# A helical minibinder on a WYL domain: the basic strands and the N-terminal segment

## The target and its site

The target is a WYL domain-containing protein from an unclassified Nitrosospira, and the sequence used may be just one domain of it. WYL domains are best known from bacterial transcription regulators.

Target sequence: MFETIKQKNRTGPVPRRTDLETTLCEAIRSKTRIRLHYKNEGHFRTFEPYIIYESAGRILVAGVQIKDDSRTLSTSGWREFEVDWVNTILRIRETFRPDPEFSPFKAKFGTNVICVVDRI

The binder is a 90-residue helical minibinder, and the run began from this design.

Starting binder: SNYMDAIEEIKEEADEIDWDDDPDEVEEFLEKIEEFIEEAEKGGIDSKLFMVFLKEAKRLAKDEDYPKTAKEQLKNIFKIMLEKLKEANN

A model of the two together, with the target as the first chain:
């Protein structure tokens, strides 16, 4: 009920969230894991942010989700989120080593990269 | 109403808590809130999303190396929890 009501109330575009972009970029620069709550999901995600970029008028953050052992359906892997739909971000103490195969030069990132992890 | 009065009392108690340096006090406060919400559910309040945020707040409060900057993160989660509670009354 409450979750369904919130979904119905979130129609149309939301203002750009520069506060969240700043927080995400700080985590990217420091190679710090975050806890992220997205849309109306019933859980937080543990996420290693790699890159923030603009695509088709949307700001996206992409990186690696880390399996959450407390959730049986949690999986690891590459994920991308629209920053406009992120509800909150919590920084945690864990750091990460970027995947050496990550490349910021893939075509989908184009020339509109806002922030990117330093692989070295 | 009694529900809104209770929310306001919760807000006032939150201002008195040592969010930075007493994680046991924070955890006890979150348990009190959980009990309040469980009673509100009996009255028809849908607390599902609120409980997602409450679970995350409890996880942060139990962190052994509770970082000094976590105060603002917990207060932000708590603010979101209160907004969800007020909206659920509608």
């Amino acid at each position: 009920m409450f979750e369904t009501i919130k979904q119905k109330n979130r129609t149309g575009p939301v203002p750009r969230r520069t506060d969240l972009e700043t927080t995400l970029c700080e985590a990217i620069r420091s190679k710090t894991r975050i806890r992220l709550h997205y849309k109306n999901e019933g859980h937080f995600r543990t996420f290693e942010p790699y890159i923030i970029y603009e695509s088709a008028g949307r700001i996206l953050v992409a990186g690696v989700q880390i399996k959450d052992d407390s959730r049986t359906l949690s999986t690891s892997g590459w994920r991308e989120f629209e920053v406009d739909w992120v509800n909150t971000i919590l920084r945690i103490r864990e750091t990460f080593r970027p995947d050496p195969e990550f490349s910021p030069f893939k075509a989908k990132f184009g020339t509109n990269v806002i922030c990117v992890v330093d692989r070295i | 109403s009694n529900y809104m009065d209770a929310i306001e009392e919760i807000k006032e108690e939150a201002d008195e808590i040592d969010w930075d340096d007493d994680p046991d006090e924070v955890e006890e406060f979150l348990e009190k809130i959980e009990e309040f919400i469980e009673e509100a559910e009996k009255g028809g309040i849908d607390s599902k999303l609120f409980m997602v945020f409450l679970k995350e707040a409890k996880r942060l409060a139990k962190d052994e190396d509770y970082p000094k900057t976590a105060k603002e993160q917990l207060k932000n989660i708590f603010k979101i929890m209160l907004e969800k509670l007020k909206e659920a009354n509608n």

The site combines strand residues (R35, H37, N87, T88, L90, R91) with loops: the N-terminal segment M1 to K8, the stretch K39 to F44, and I92 and R93. It is largely basic, with greasy patches at F2, I5, F44, L90 and I92. In the starting model, binder helix 3 covered the middle. Its V52 lay against target G42, H43 and F44, F53 against H37 and F44, and E56 formed a salt bridge with R35. Binder D65, in the loop before helix 4, paired with R93, while Q73 and I77 on helix 4 sat on L90.

The structures here are computed, and so is every verdict on binding; nothing was measured. Substitutions carried forward only when a round improved on the running best. Otherwise the next round started from the same design again.

## Helix 3 over R35, H37 and F44

Round 1 combined K48N/E56T/D65Q. The variant is predicted to bind more weakly than the running best, which stayed the starting design. E56 had bridged to target R35 and lain against F44 and L90, and D65 had paired with R93; K48 had no lasting contact. The model settled on no reliable arrangement for the variant. A likely reason is that two acids facing arginines became neutral, though the round cannot separate them.

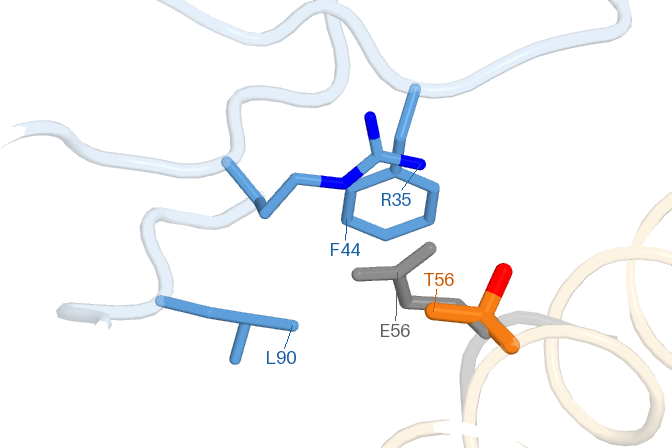
E56T, with the variant laid onto the earlier design's pose: old side chain gray, new one orange, and target residues R35, F44 and L90 blue. Here and below, any dashes link polar atoms that lie close in one sampled model; the description keeps to bonds found in a majority of the models.

Round 2 tried D46N/V52I/F53I/Q73V. By the model, this variant is less likely to bind, and it was set aside. V52 and F53 had covered the G42 to F44 stretch and H37, and the side chain of Q73 had hydrogen-bonded to the backbone of R91. Valine cannot make that last bond, which may have contributed, but with no dependable pose the blame stays shared.

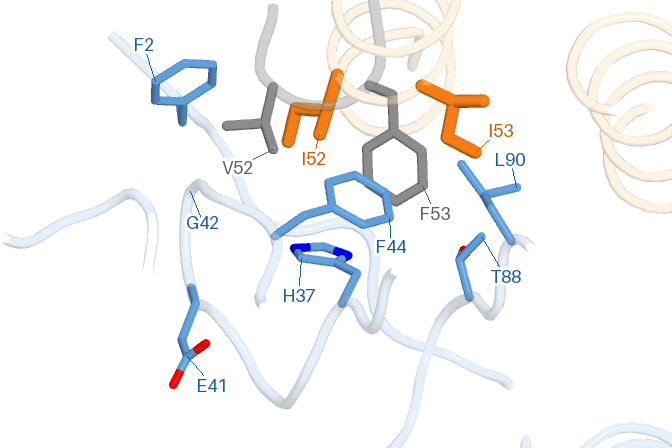
V52I and F53I, shown with target residues F2, H37, E41, G42, F44, T88 and L90.

Round 3 brought in F53Y/E56R/K84E. Again the predicted binding was weaker, and the starting design remained the running best. F53 had rested on target H37 and F44, E56 had bridged to R35, and K84 had touched nothing steadily. The variant's placement could not be trusted. The plainest suspect is E56R, which would set a positive charge where an acid had met an arginine.

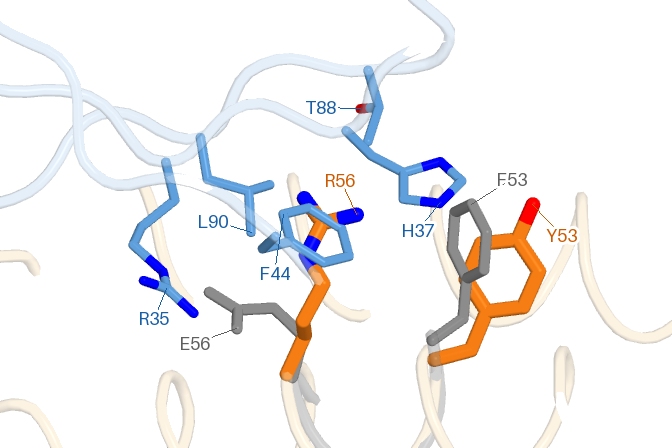
E56R and F53Y, with the variant laid onto the earlier design's pose, beside target residues R35, H37, F44, T88 and L90.

## The two ends of helix 3

Round 4 made a single substitution, D46N, in the loop leading into helix 3. Predicted binding was essentially unchanged, so the running best kept its aspartate. Neither side chain held a lasting contact with the target, although the pose moved somewhat. A position without side-chain contacts would be expected to tolerate such a swap.

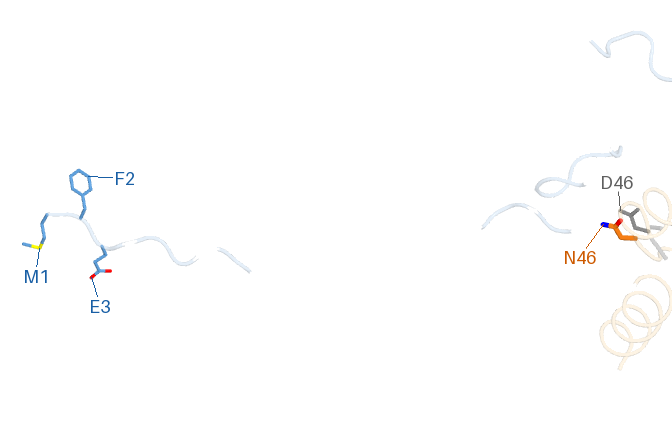
D46N, shown with target residues M1, F2 and E3.

Round 5 was also a single substitution, D63Y, near the far end of helix 3. The model rated it less likely to bind, and D63 was retained. The aspartate had only grazed target R93, and the tyrosine variant gave no trustworthy pose. Since nothing else changed, the loss belongs to this swap; perhaps the site disfavors trading a small acid near an arginine for a bulky, neutral ring.

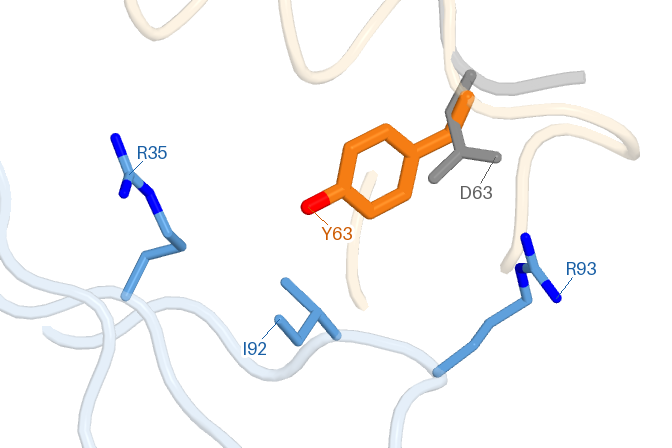
D63Y, with the variant laid onto the earlier design's pose, near target residues R35, I92 and R93.

Round 6 joined D46L/L49I/K84F. It came out level with the running best in predicted binding and was not adopted. L46 touched nothing steadily, as before. At 49, faint contacts with target H37, N40 and E41 became equally faint ones with I5 and H37. F84 did gain a place against F2 and K6, where K84 had none, yet the prediction did not improve, and the contacts do not say why.

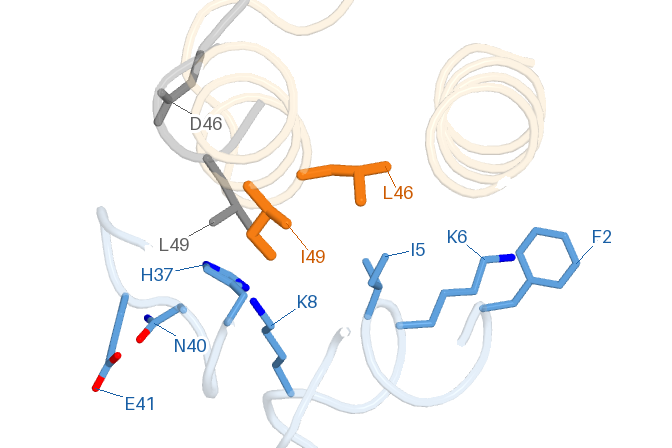
L49I and D46L, shown with target residues F2, I5, K6, K8, H37, N40 and E41.

## Helix 3 beside L90, and the strand edge

Round 7 applied I7L/L60V/E64T/K86M. This variant is predicted to bind more tightly, and it became the new running best with all four substitutions. The contacts hardly explain it. Positions 7, 64 and 86 met no target residue steadily before or after, and V60 grazed L90 just as L60 had. The pose moved, and binder R59 no longer lay against R35. Credit belongs to the set.

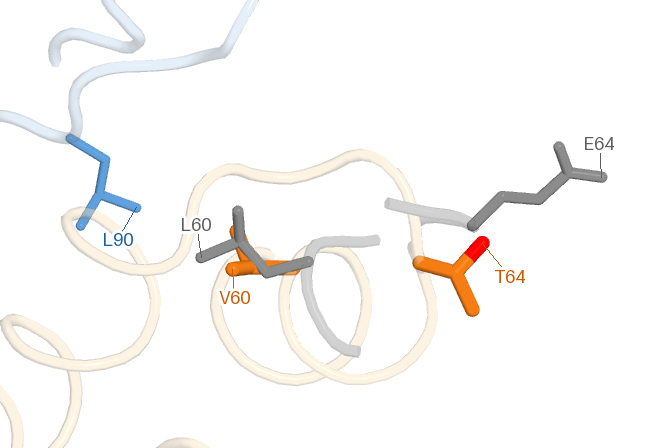
L60V and E64T, shown with target residue L90.

Round 8 built on that design with L49D/F53M/Y66F/Q73I. Predicted binding held about level, so none of these was kept. D49 settled against target H37, and M53 brushed F44 and T88 much as F53 had. F66 lost the tyrosine's contact with I92, while I73 gained one there. In the moved pose, binder Y3 reached F2 and I5, and A6 reached F2, but D65 came away from R93. Gains and losses may simply have offset each other.

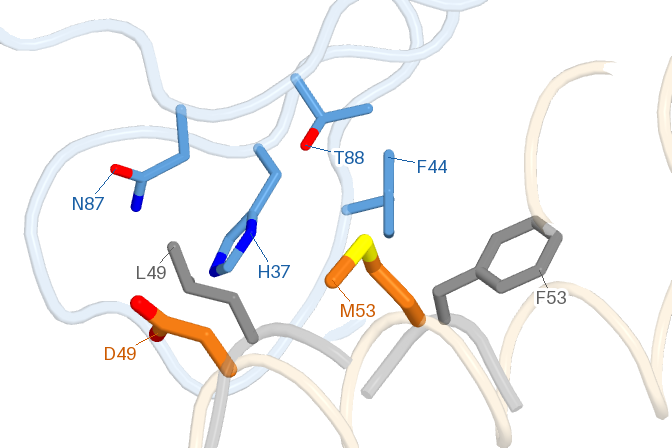
L49D and F53M, with the old binder laid onto the new pose, near target residues H37, F44, N87 and T88.

## The G42 to F44 stretch and the R35 pocket

Round 9 tested E8K/V52I/K75L. It is predicted to bind far more weakly, and the round 7 design stood. V52 had rested on target G42, H43 and F44; E8 and K75 had no steady contacts. No usable pose emerged. One possible factor is E8K, which adds positive charge to a binder facing a basic site, but V52I was present too.

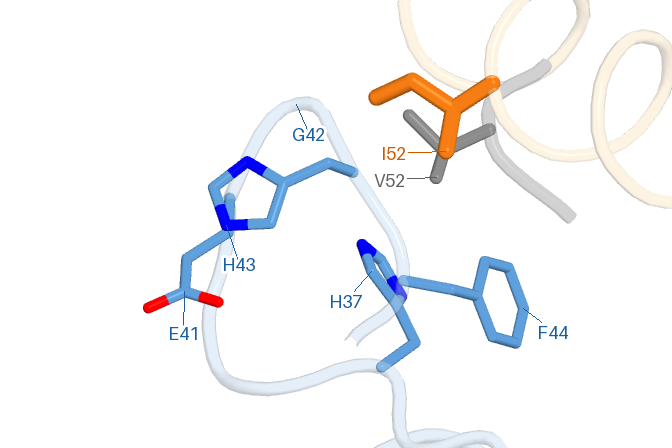
V52I, shown with target residues H37, E41, G42, H43 and F44.

Round 10 paired K48M and L49F with a conservative-looking swap, E56D. By the model the variant is much less likely to bind, and it was dropped. E56 had kept its salt bridge with R35 and its packing on F44 and L90; L49 had only skimmed H37 and N40. The pose became unreliable. Aspartate keeps the charge but is shorter, so it may not serve both roles, though L49F could also have done harm.

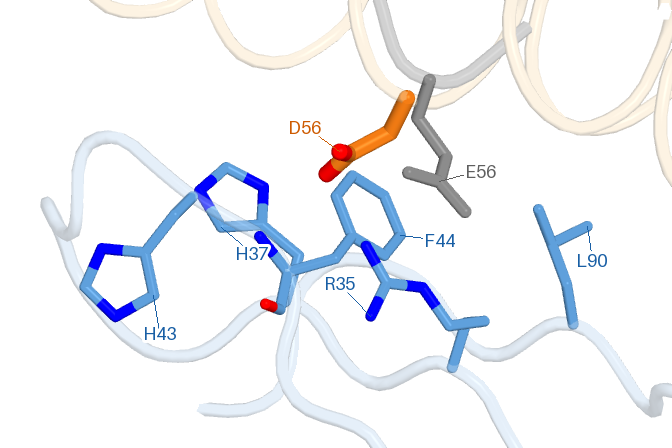
E56D, with the variant laid onto the earlier design's pose, near target residues R35, H37, H43, F44 and L90.

Round 11 combined F53Y/E56Q/L74H/M81L. Predicted binding fell sharply, and the running best was unchanged. E56Q removed the charge that had met target R35, and L74H replaced a greasy side chain that had sat on L90 with a more polar one. F53 had been only lightly in contact, and M81 not steadily at all. Either of the first two losses could matter; with no firm pose, they cannot be ranked.

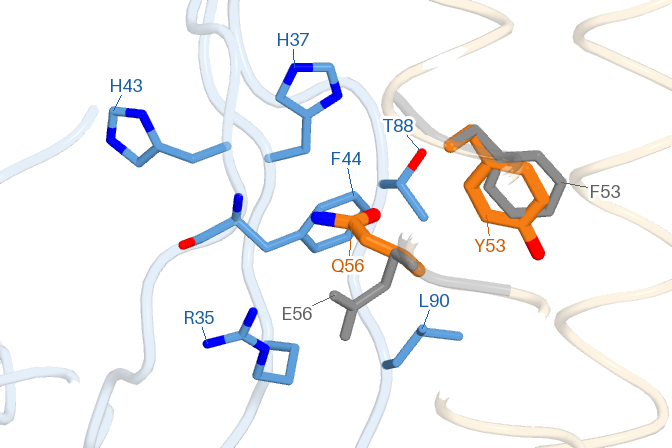
E56Q and F53Y, with the variant laid onto the earlier design's pose, beside target residues R35, H37, H43, F44, T88 and L90.

## The loop facing R93

Round 12 changed one residue, D65M. The variant is predicted to bind more tightly, and M65 joined the running best. Aspartate had lain against target R93; with methionine, the contact became a hydrogen bond between the two backbones. Elsewhere, binder K84 picked up a hydrogen bond to N87. As the only substitution, D65M earns the credit, and it suggests that an acid here is dispensable, though the contacts do not fully account for the gain.

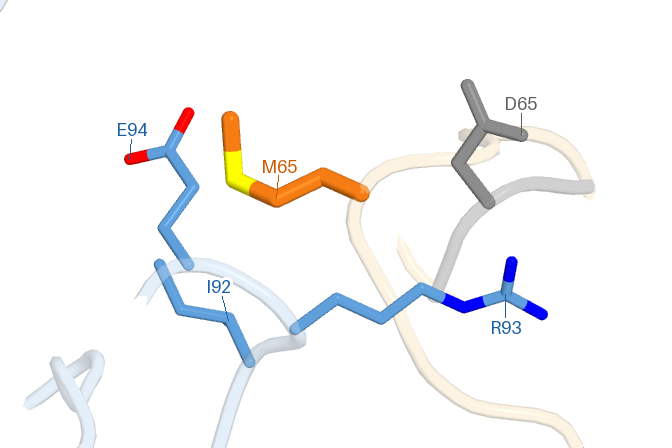
D65M, shown with target residues I92, R93 and E94.

## Helix 3 again, with the loop and helix 4

Round 13 introduced V52A/E56G/R59Q/N90I. The model made it far less likely to bind, so the round 12 design continued. V52 had covered G42, H43 and F44, E56 had held R35, R59 had sat near R35 despite the like charge, and N90 had brushed T4. The variant found no convincing pose. Glycine has no side chain to replace either the charge or the packing of E56, a plausible cause among four changes.

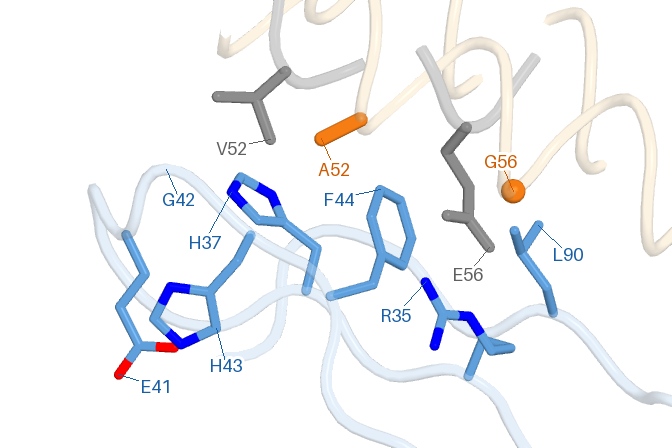
V52A and E56G, shown with target residues R35, H37, E41, G42, H43, F44 and L90.

Round 14 put in V52Y/M65I/K84S/E87H. Predicted binding was far weaker, and all four were discarded. V52 had lain on the G42 to F44 stretch, M65 had shared a backbone hydrogen bond with R93, and K84 had bonded to N87; E87 was without steady contact. None of this could be read in the variant's uncertain pose. Tyrosine is much larger than valine and may have crowded that stretch, but it was not tested alone.

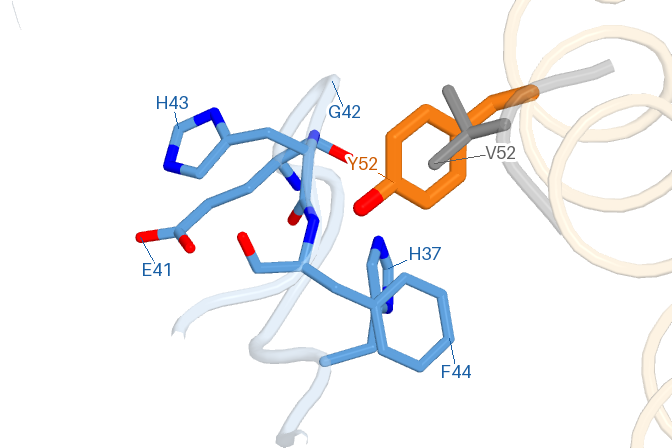
V52Y, with the variant laid onto the earlier design's pose, beside target residues H37, E41, G42, H43 and F44.

Round 15 moved to E8Q/T69Q/N76L. It is predicted to bind more weakly, and the running best held. Here the pose was readable. Q69 gained packing on target I92 and R93 and a side-chain hydrogen bond to the backbone of R93. L76, however, gave up the asparagine's hydrogen bond to T88 for packing on L90. As the pose moved, K84 lost N87 and P67 lost R93. The lost polar bonds perhaps outweighed the new contacts.

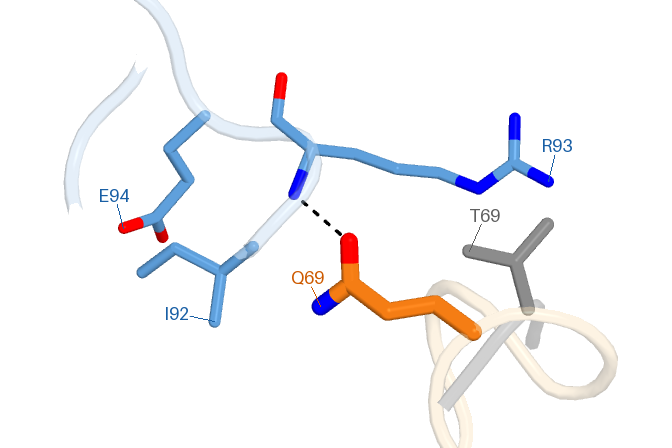
T69Q, with the old binder laid onto the new pose, near target residues I92, R93 and E94.

Round 16 changed F53T/R59S/P67F. The variant is much less likely to bind, by the model, and was rejected. F53 had by now rested on target H37, F44 and T88, and P67 on I92 and R93, with R59 still near R35. The new pose could not be relied on. Threonine offers far less greasy surface than phenylalanine, which may be part of the loss.

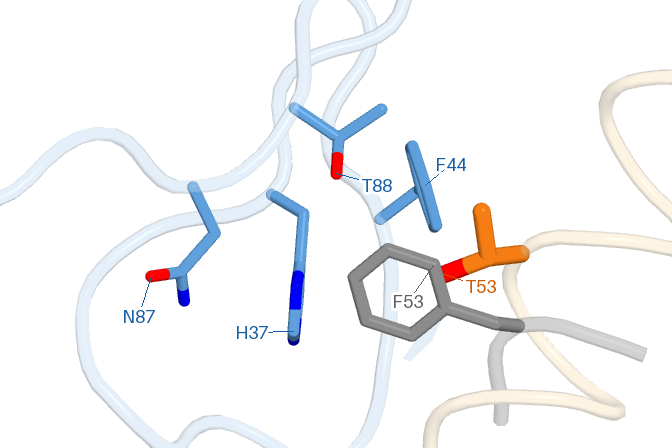
F53T, shown with target residues H37, F44, N87 and T88.

Round 17 combined V52A/P67N/E87D. It is predicted to bind far more tightly, and it replaced the running best. A52 still lay on G42 and H43 but left F44, N67 only skimmed R93, and D87, like E87, had no steady contact. The pose moved so that binder Y3 reached target F2 and I5, and A6 reached F2, while Y66 left I92. The added greasy contact at the N-terminal segment may help, but similar contacts in round 8 brought no gain, and the three substitutions were not separated.

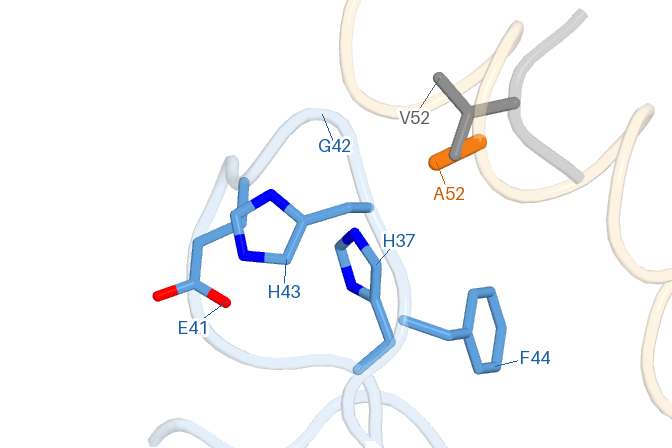
V52A, shown with target residues H37, E41, G42, H43 and F44.

The round 17 design was the best of the run, and it is predicted to bind far more tightly than the starting design. It carries I7L/L60V/E64T/K86M, D65M and V52A/P67N/E87D.

Final binder: SNYMDALEEIKEEADEIDWDDDPDEVEEFLEKIEEFIEEAEKGGIDSKLFMAFLKEAKRVAKDTMYNKTAKEQLKNIFKIMLEKLMDANN

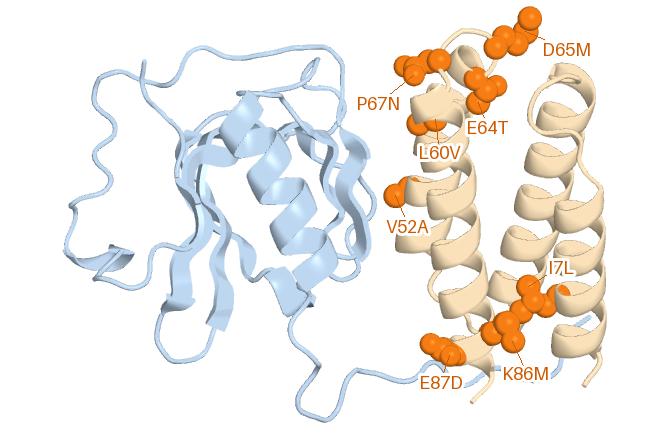
The whole final complex, with the target pale blue, the binder pale orange, and side chains that differ from the start as orange spheres.

## What this target wants from a binder

The predictions favor a glutamate at 56, where it can pair with target R35 and also lie against F44 and L90. Threonine, arginine, aspartate, glutamine and glycine all appeared in weaker variants, though always with other changes.

At 53 they favor a sizeable greasy side chain over H37, F44 and T88. Methionine held level in its set, while sets with isoleucine, tyrosine or threonine fared worse. Position 52 seems to want something small beside G42 and H43: alanine was in the best design but also in a failed set, and the sets with isoleucine or tyrosine all lost.

On helix 4, the final model uses I77 and Q73 against L90, Q73 on the backbone of R91, N76 on T88, and K84 on N87. Keeping N76 and K84 polar looks sensible, although K84F was tolerated in one set. Around F2 and I5, Y3, A6, F36, A40 and I45 supply mostly greasy contact.

Near R93, charge alone is a poor guide. D65M helped by itself, while D63Y hurt by itself. At 46, where the final contact to Q7 comes from the binder's backbone, the side chain appears free to vary. What to avoid, as far as these predictions go, is disturbing E56, putting bulk at 52, or shrinking F53 to a small polar residue.